A methionine stood out at the centre of this site, an exposed hydrophobic side chain on a strand with glutamates all around. It belonged to the target, a segment of the beta subunit of a bacterial pyruvate dehydrogenase E1 component.

Target sequence: MVKNVIMPKVSDVMENGTVASWLKKEGDKVEKGEPLLEIEVEKAIMEIESEYDGYLRKILVKEGETVPVGTILAYITDTLDENIPE

Starting minibinder, 67 residues: ESKAEAYGRRGERAREVARRGDPGDRMLRRYLAEMVERLIERVEREADESERERYVRELRAILREIQ

Structure prediction before any mutation:
């Protein structure tokens, strides 16, 4: 099953967030609660934990990119051989 | 670096984010507080006995500051 990693709303005033860095690579196994990426919000860098167990399959929003809250940042799947959206 | 040290460092990062943020931003403070609470639980479960009390104490101090 494909699970979406989204840009979370972590601040009352937040409308957009910037991906500062990815802490995992495509193909990596990830665990729920594990740091997955860092985002920049209000000039502070904060860690975002994975909400899912699985495999990080595709990163859609690269480091340095600013996107609205709710934008899909990446796909996580239960297995490496599942189809993922383009 | 031990697991307890890593969890402590993540707590210190959370404190820094809270200090740089607007003190009136309740969503941000709640998000950070909940993160630190999870770090405390992980230290309690996963840290070596020799480190557990120290890092729980440090993370609880951070939690009080954020809340």
């Amino acid at each position: 099953m494909v699970k979406n990693v989204i840009m979370p709303k972590v601040s009352d005033v937040m409308e957009n967030g910037t991906v500062a860095s990815w802490l995992k690579k495509e193909g990596d196994k990830v665990e729920k609660g594990e740091p997955l990426l860092e985002i920049e919000v209000e000039k502070a860098i904060m860690e975002i934990e994975s909400e899912y167990d699985g495999y990080l399959r595709k990163i859609l929003v690269k480091e340095g990119e600013t996107v609205p809250v709710g934008t899909i940042l990446a796909y996580i799947t239960d297995t490496l051989d599942e189809n993922i959206p383009e | 670096e031990s697991k307890a040290e890593a969890y402590g460092r993540r707590g210190e990062r959370a404190r820094e984010v809270a200090r740089r943020g607007d003190p009136g931003d309740r969503m941000l403070r709640r998000y950070l507080a909940e993160m630190v609470e999870r770090l405390i639980e992980r230290v309690e479960r996963e840290a070596d006995e020799s480190e557990r009390e120290r890092y729980v104490r440090e993370l609880r101090a951070i939690l009080r500051e954020i809340q």

The structures and binding effects described here, however plausible, were computed and never measured.

The binder presented two helices and their connecting loop. Its V17, L28 and Y31 surrounded that methionine, target M46. Binder residues 25 to 28 lay along the target loop from K9 to D12, while binder R10, R13 and R38 paired with target glutamates. All mutations were in the binder, and the starting design was the first lead.

## Mutant 1: D25V and L28P

When D25V and L28P were introduced, predicted binding declined sharply, and no reliable complex emerged. Binder D25, in the loop, had hydrogen-bonded to target S11 and the D12 backbone, while L28, on helix 2, had made a main-chain hydrogen bond with target V10. Valine has no polar side chain and proline no amide hydrogen, so either could have been responsible.

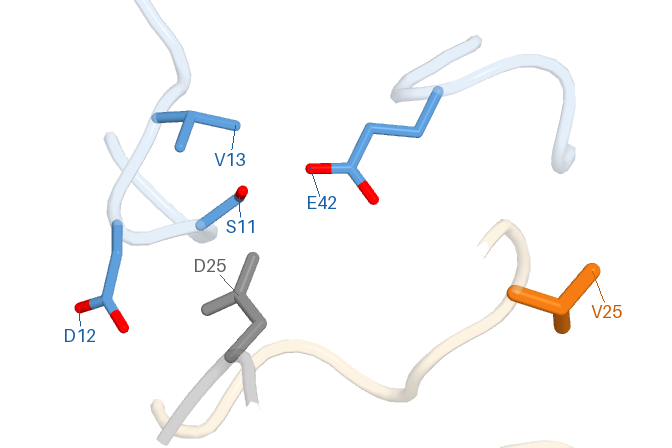
D25V overlaid on the lead's pose, with the old side chain gray, the new one orange, and target S11, D12, V13 and E42 blue. Each close-up shows one of several predicted models, with close polar atoms joined by dashes; only those that persist from model to model count as bonds in the text.

## Mutant 2: R10F and Y31T

With R10F and Y31T, modelled binding was greatly diminished, and the binder could not be placed with confidence. Phenylalanine could not replace the salt bridges from R10, on helix 1, to target E47 and E49. Threonine was probably too short to cover target V10, M46 and I48 as Y31 had from helix 2.

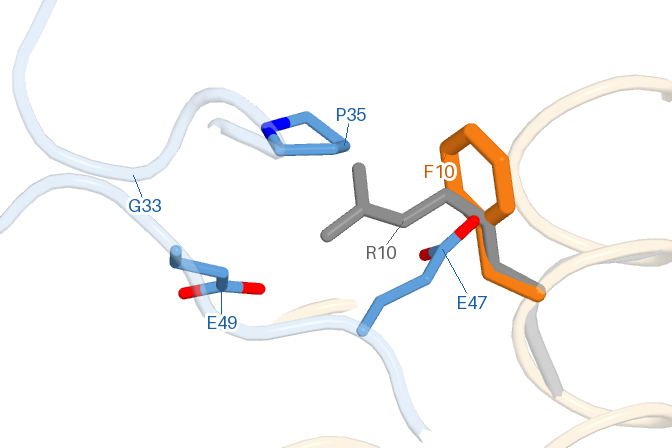
R10F overlaid on the lead's pose, beside target G33, P35, E47 and E49.

## Mutant 3: R13K and R20L

On this prediction, R13K with R20L would make binding stronger. Both lay on helix 1. Lysine kept the salt bridge to target E38 and also rested against E47, whereas leucine gave up the arginine's contact with target A44. These small changes did not clearly explain the gain, and neither mutation was tested alone. The pair became the current lead.

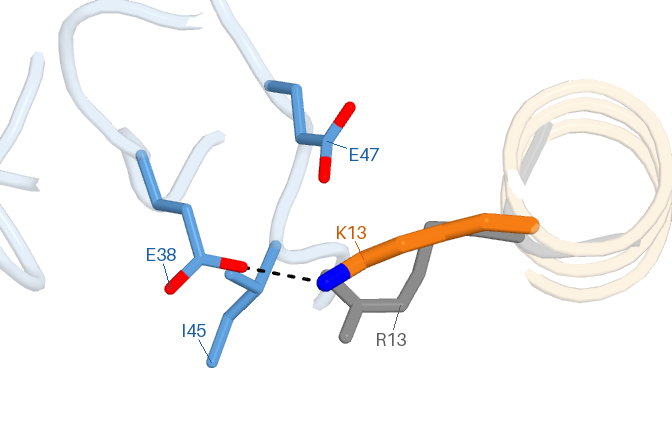
R13K with target E38, I45 and E47.

## Mutant 4: R10Y and D25L

When R10Y and D25L entered the current lead, computed binding fell steeply, leaving the docking uncertain. Tyrosine removed the charge facing target E47 and E49, and leucine removed the carboxylate that bonded to target S11 and D12. Two separate polar anchors went at once, so the cost could not be divided between them.

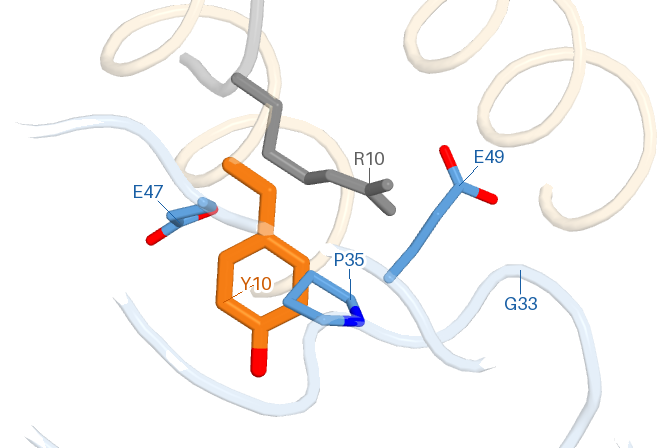
R10Y with target G33, P35, E47 and E49.

## Mutant 5: D25Y

With D25Y alone, predicted binding was severely diminished, and there was no dependable pose. Binder D25 sat close to the like charge of target D12, so a neutral replacement might have looked attractive. Presumably its hydrogen bonds and small size were worth more than any relief from that repulsion.

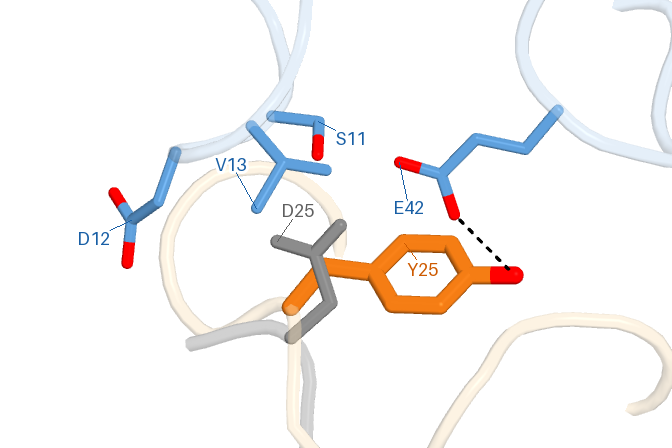
D25Y with target S11, D12, V13 and E42.

## Mutant 6: M27L

M27L was predicted to make binding little different. Near the start of helix 2, leucine lost the methionine's contact with target V10 but still lay against K9, S11 and D12, and the backbone hydrogen bond to D12 survived. A similarly sized hydrophobic residue apparently sufficed. The current lead kept M27.

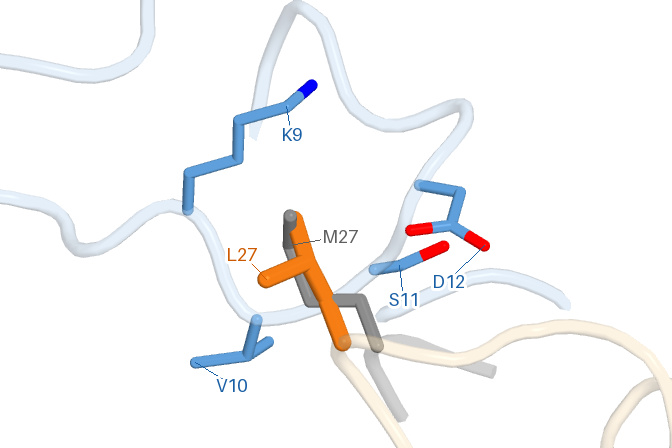
M27L with target K9, V10, S11 and D12.

## Mutant 7: L28I and M35H

When L28I and M35H were introduced, modelled binding declined heavily, with no trustworthy complex to inspect. Isoleucine branches next to the main chain and might have disturbed the backbone bond from position 28 to target V10, or its fit against M46. Binder M35, on helix 2, had only grazed target E47 and E49, but a cost from histidine could not be excluded.

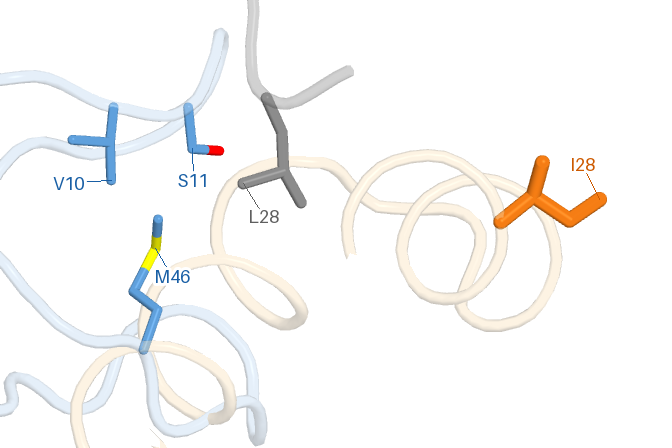
L28I overlaid on the lead's pose, beside target V10, S11 and M46.

## Mutant 8: D25P

In the D25P mutant, expected binding was greatly diminished, and the binder found no convincing placement. Proline is compact, so bulk alone was unlikely to explain the sensitivity of this position. Like tyrosine, it could not reproduce the aspartate's hydrogen bonds to target S11 and D12, and it may also have distorted the binder's loop.

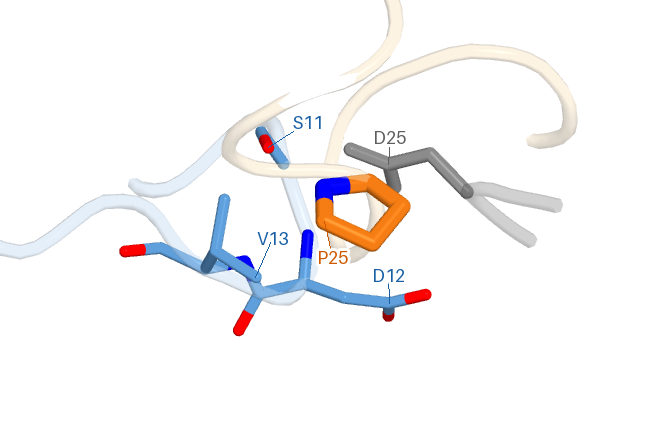
D25P overlaid on the lead's pose, beside target S11, D12 and V13.

## Mutant 9: V17M and L32W

By this calculation, V17M with L32W would make binding far weaker. Binder V17, on helix 1, had sat against target M46, which L32 just reached from helix 2. Enlarging both may have crowded that methionine or pushed the helices apart, although the model was too uncertain to show either.

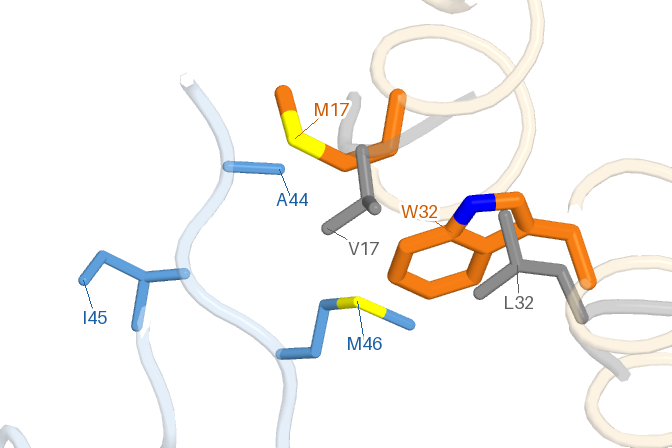
V17M and L32W with target A44, I45 and M46.

## Mutant 10: D25N

When D25N was introduced, predicted binding declined, though a defined complex remained. Asparagine kept the hydrogen bond to target S11 and added one to E42, and binder L20 reached target A44. However, position 25 let go of target D12, as did the backbone hydrogen bonds from binder R26 and M27. I inferred that the carboxylate organised this whole turn in a way that even a similarly shaped amide could not.

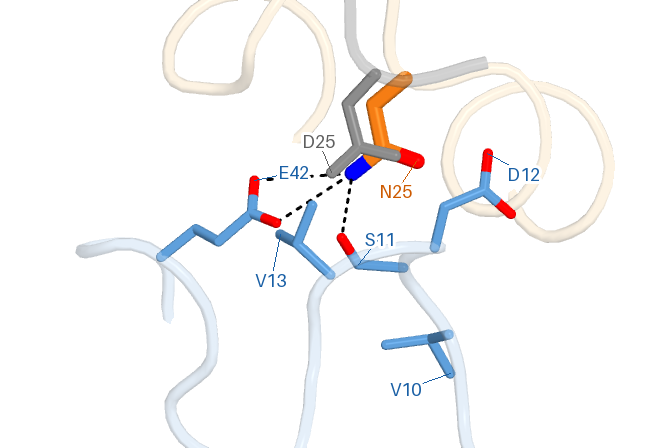
D25N with target V10, S11, D12, V13 and E42.

## Mutant 11: L28Q and R42I

With L28Q and R42I, computed binding was diminished. Glutamine preserved the backbone bond to target V10 and the contact with M46. Further along helix 2, isoleucine lost the arginine's hydrogen bond to the target K32 backbone, and binder R10 lost its bond to target G33. New contacts from binder Y31 to the target E47 backbone and binder L32 to target M46 did not compensate. Either the lost bonds or a polar amide beside methionine could have been costly.

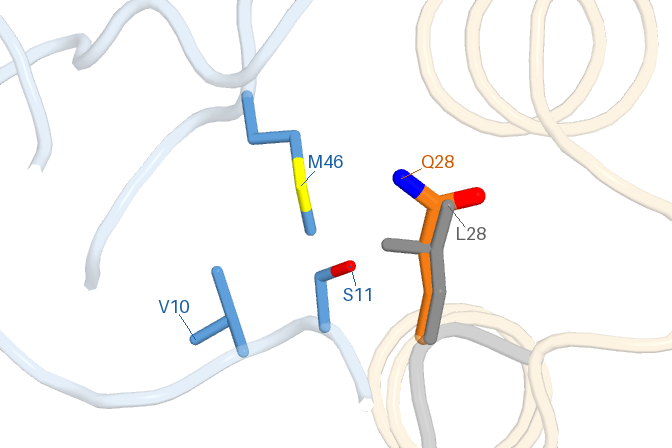
L28Q with target V10, S11 and M46.

## Mutant 12: M27T and L28V

On this prediction, M27T with L28V would make binding much weaker, and no pose was credible. The original pair had covered target K9 to D12 and reached M46. Both replacements are shorter, beta-branched and less suited to a helix, so they plausibly loosened both the packing and the backbone hydrogen bonds.

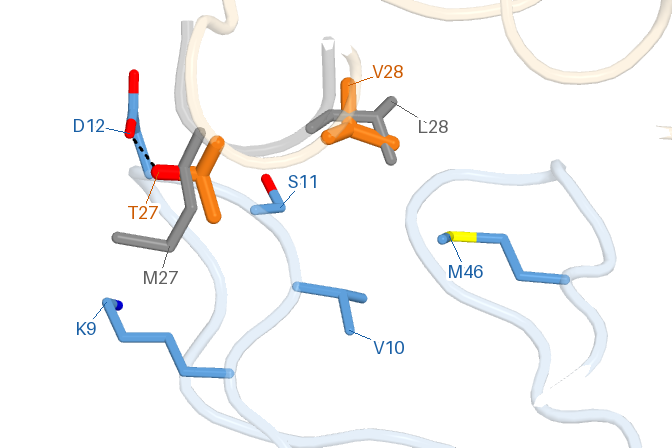
M27T and L28V with target K9, V10, S11, D12 and M46.

## Mutant 13: G21A

When G21A was introduced, predicted binding improved. This loop glycine had made no lasting contact, whereas alanine touched target E42. The backbone of binder D22 also bonded to that glutamate, and binder V17 and L20 settled against target A44. The methyl group probably steadied the loop as well as adding surface. G21A joined R13K and R20L in the current lead.

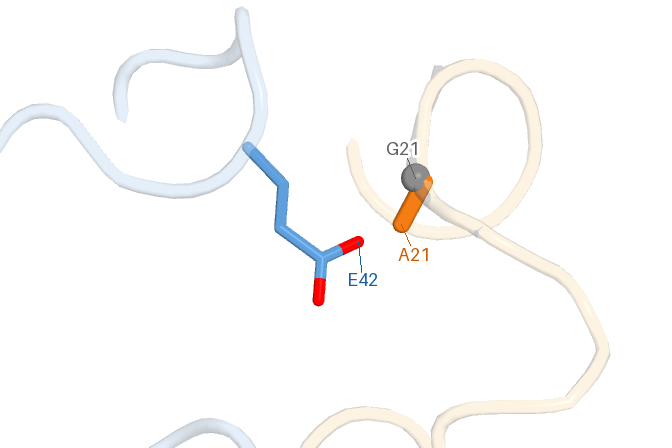
G21A with target E42.

## Mutant 14: L32P

With L32P, modelled binding was drastically diminished, and the complex was poorly defined. Binder L32 had only brushed target M46, so lost contact hardly explained the result. More likely, proline disrupted helix 2 close to where it presented L28 and Y31.

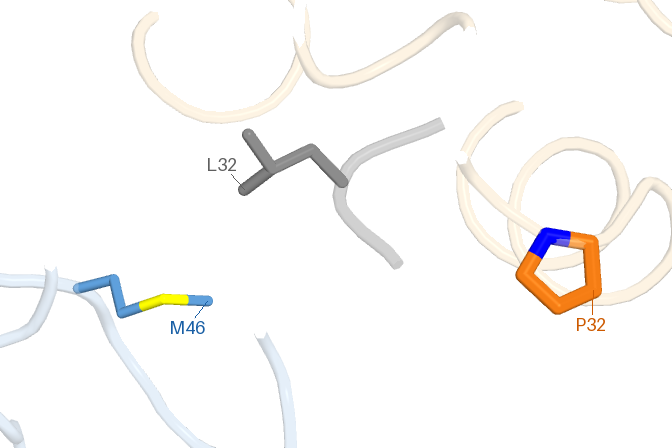
L32P overlaid on the lead's pose, beside target M46.

## Mutant 15: K13R and Y31R

K13R with Y31R was predicted to make binding weaker. Arginine at 13 made the same contacts as lysine, with target E38 and E47. Arginine at 31 kept target V10 but lost M46 and I48, while binder R42 exchanged its bond to target K32 for contact with G33. Losing an aromatic ring over a hydrophobic patch seemed the likelier cause, though it was not isolated.

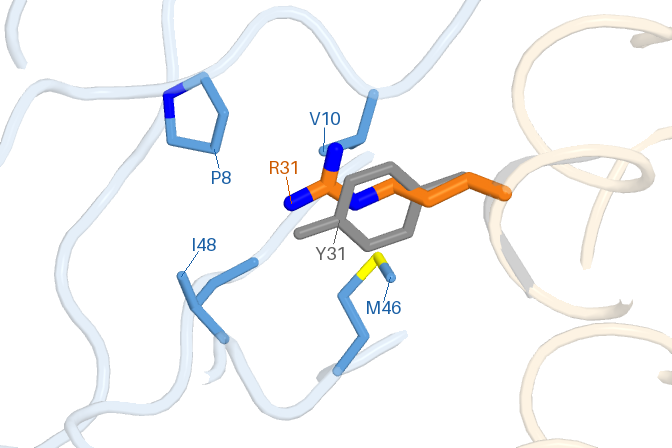
Y31R with target P8, V10, M46 and I48.

## Mutant 16: A6E and M35T

When A6E and M35T were introduced, computed binding improved. Position 6, on helix 1, made no consistent target contact before or after, and threonine at 35 merely skimmed target E49. Binder R42 gained packing against target G33, while Y31 lost target I48. The contacts offered no clear explanation.

Both mutations were carried into the current lead. In that model, binder R9 paired with target E47, R10 with target E49, and K13 bonded to the target I45 backbone.

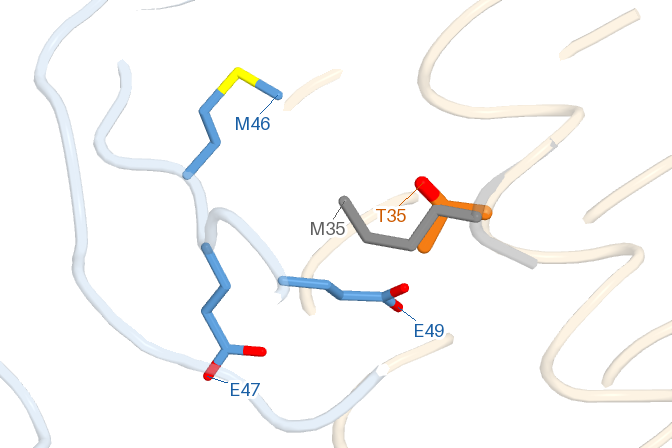
M35T with target M46, E47 and E49.

## Mutant 17: R10Y and A21N

With R10Y and A21N, expected binding was greatly diminished, and no reliable docking remained. Binder R10 had engaged target G33, P35 and E49, whereas A21 now only grazed target E42. Every aromatic replacement of R10 had fared badly, suggesting a need for its charge and hydrogen bonding, but each had come with a second mutation.

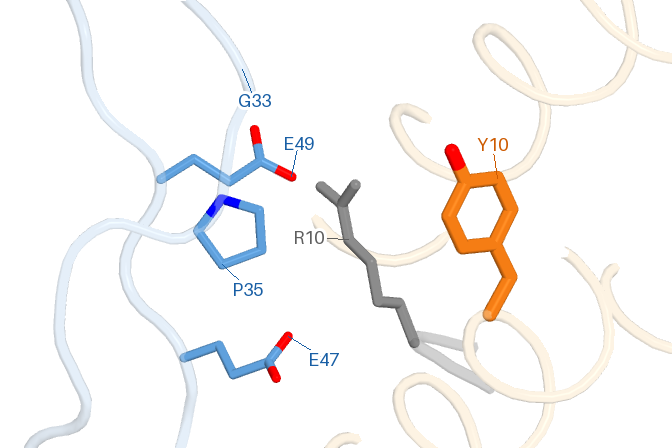
R10Y overlaid on the lead's pose, beside target G33, P35, E47 and E49.

## Mutant 18: R9N and K13Y

By this calculation, R9N with K13Y would make binding far weaker. On helix 1, asparagine lost the salt bridge to target E47. Tyrosine kept the bond to the target I45 backbone and leaned on I45 and E47. Binder Y31 regained target I48, but packing was lost between V17 and target A44, L28 and target V10, and R42 and target G33. Removing two positive charges from an acidic interface probably outweighed the added contacts.

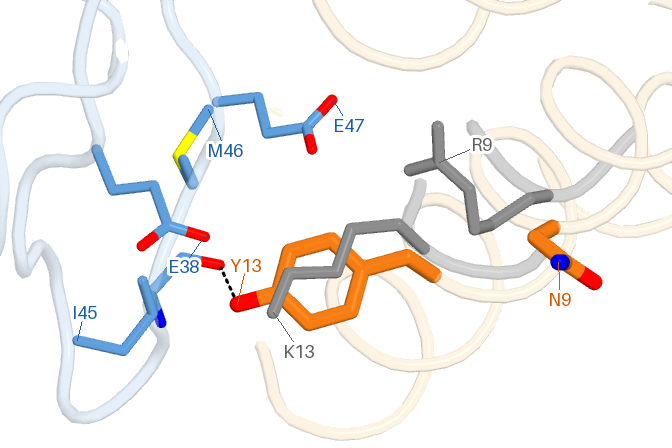
K13Y and R9N with target E38, I45, M46 and E47.

## Mutant 19: V17Y and T35H

When V17Y and T35H were introduced, predicted binding dropped sharply, and the binder's position became uncertain. Valine had fitted against target A44 and M46, where tyrosine may have been too large. Threonine had scarcely reached target E49, yet histidine at 35 had now appeared in two large predicted losses, so it remained a suspect too.

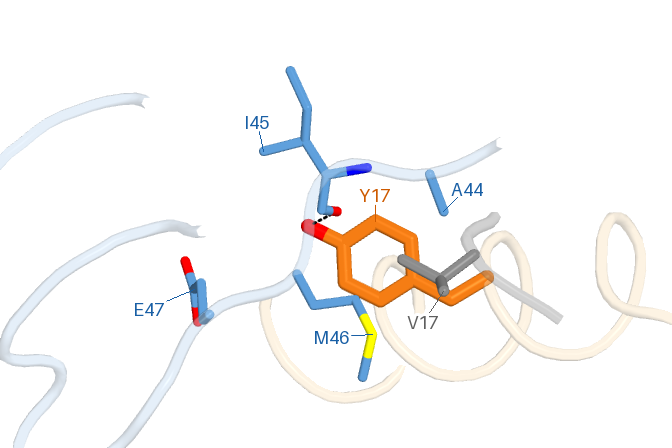
V17Y with target A44, I45, M46 and E47.

## What the target wants from a binder

The best design was mutant 16, carrying A6E, R13K, R20L, G21A and M35T. It was predicted to bind far better than the start, with a confidently modelled interface.

Final sequence: ESKAEEYGRRGEKAREVARLADPGDRMLRRYLAETVERLIERVEREADESERERYVRELRAILREIQ

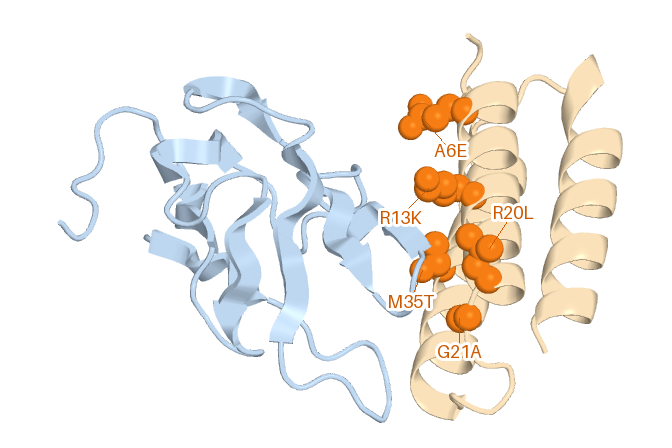
The final complex, with the target pale blue, the binder pale orange and side chains that differ from the start as orange spheres.

The predictions favored a precise fit between binder residues 25 to 28 and the target loop from K9 to D12. Aspartate at 25 was the best-supported requirement, since even asparagine fell short. Residues 26 to 28 supplied backbone hydrogen bonds, with methionine or leucine acceptable at 27 and leucine the safest choice at 28. Nearby, alanine was preferred to glycine at 21.

Around target M46, they favored a compact hydrophobic residue at binder position 17, alongside L28 and an aromatic Y31. Across the acidic surface, they favored long, positively charged side chains: binder R9 for target E47, binder R10, R38 and R42 for target E49, and lysine or perhaps arginine at 13.

The models argued most directly against replacing D25 or putting proline within helix 2. On the weaker evidence of paired mutations, they also discouraged aromatics at 10, bulk at 17 and 32, beta-branching at 27 and 28, histidine at 35, and stripping positive charge from the face that meets the target's glutamates.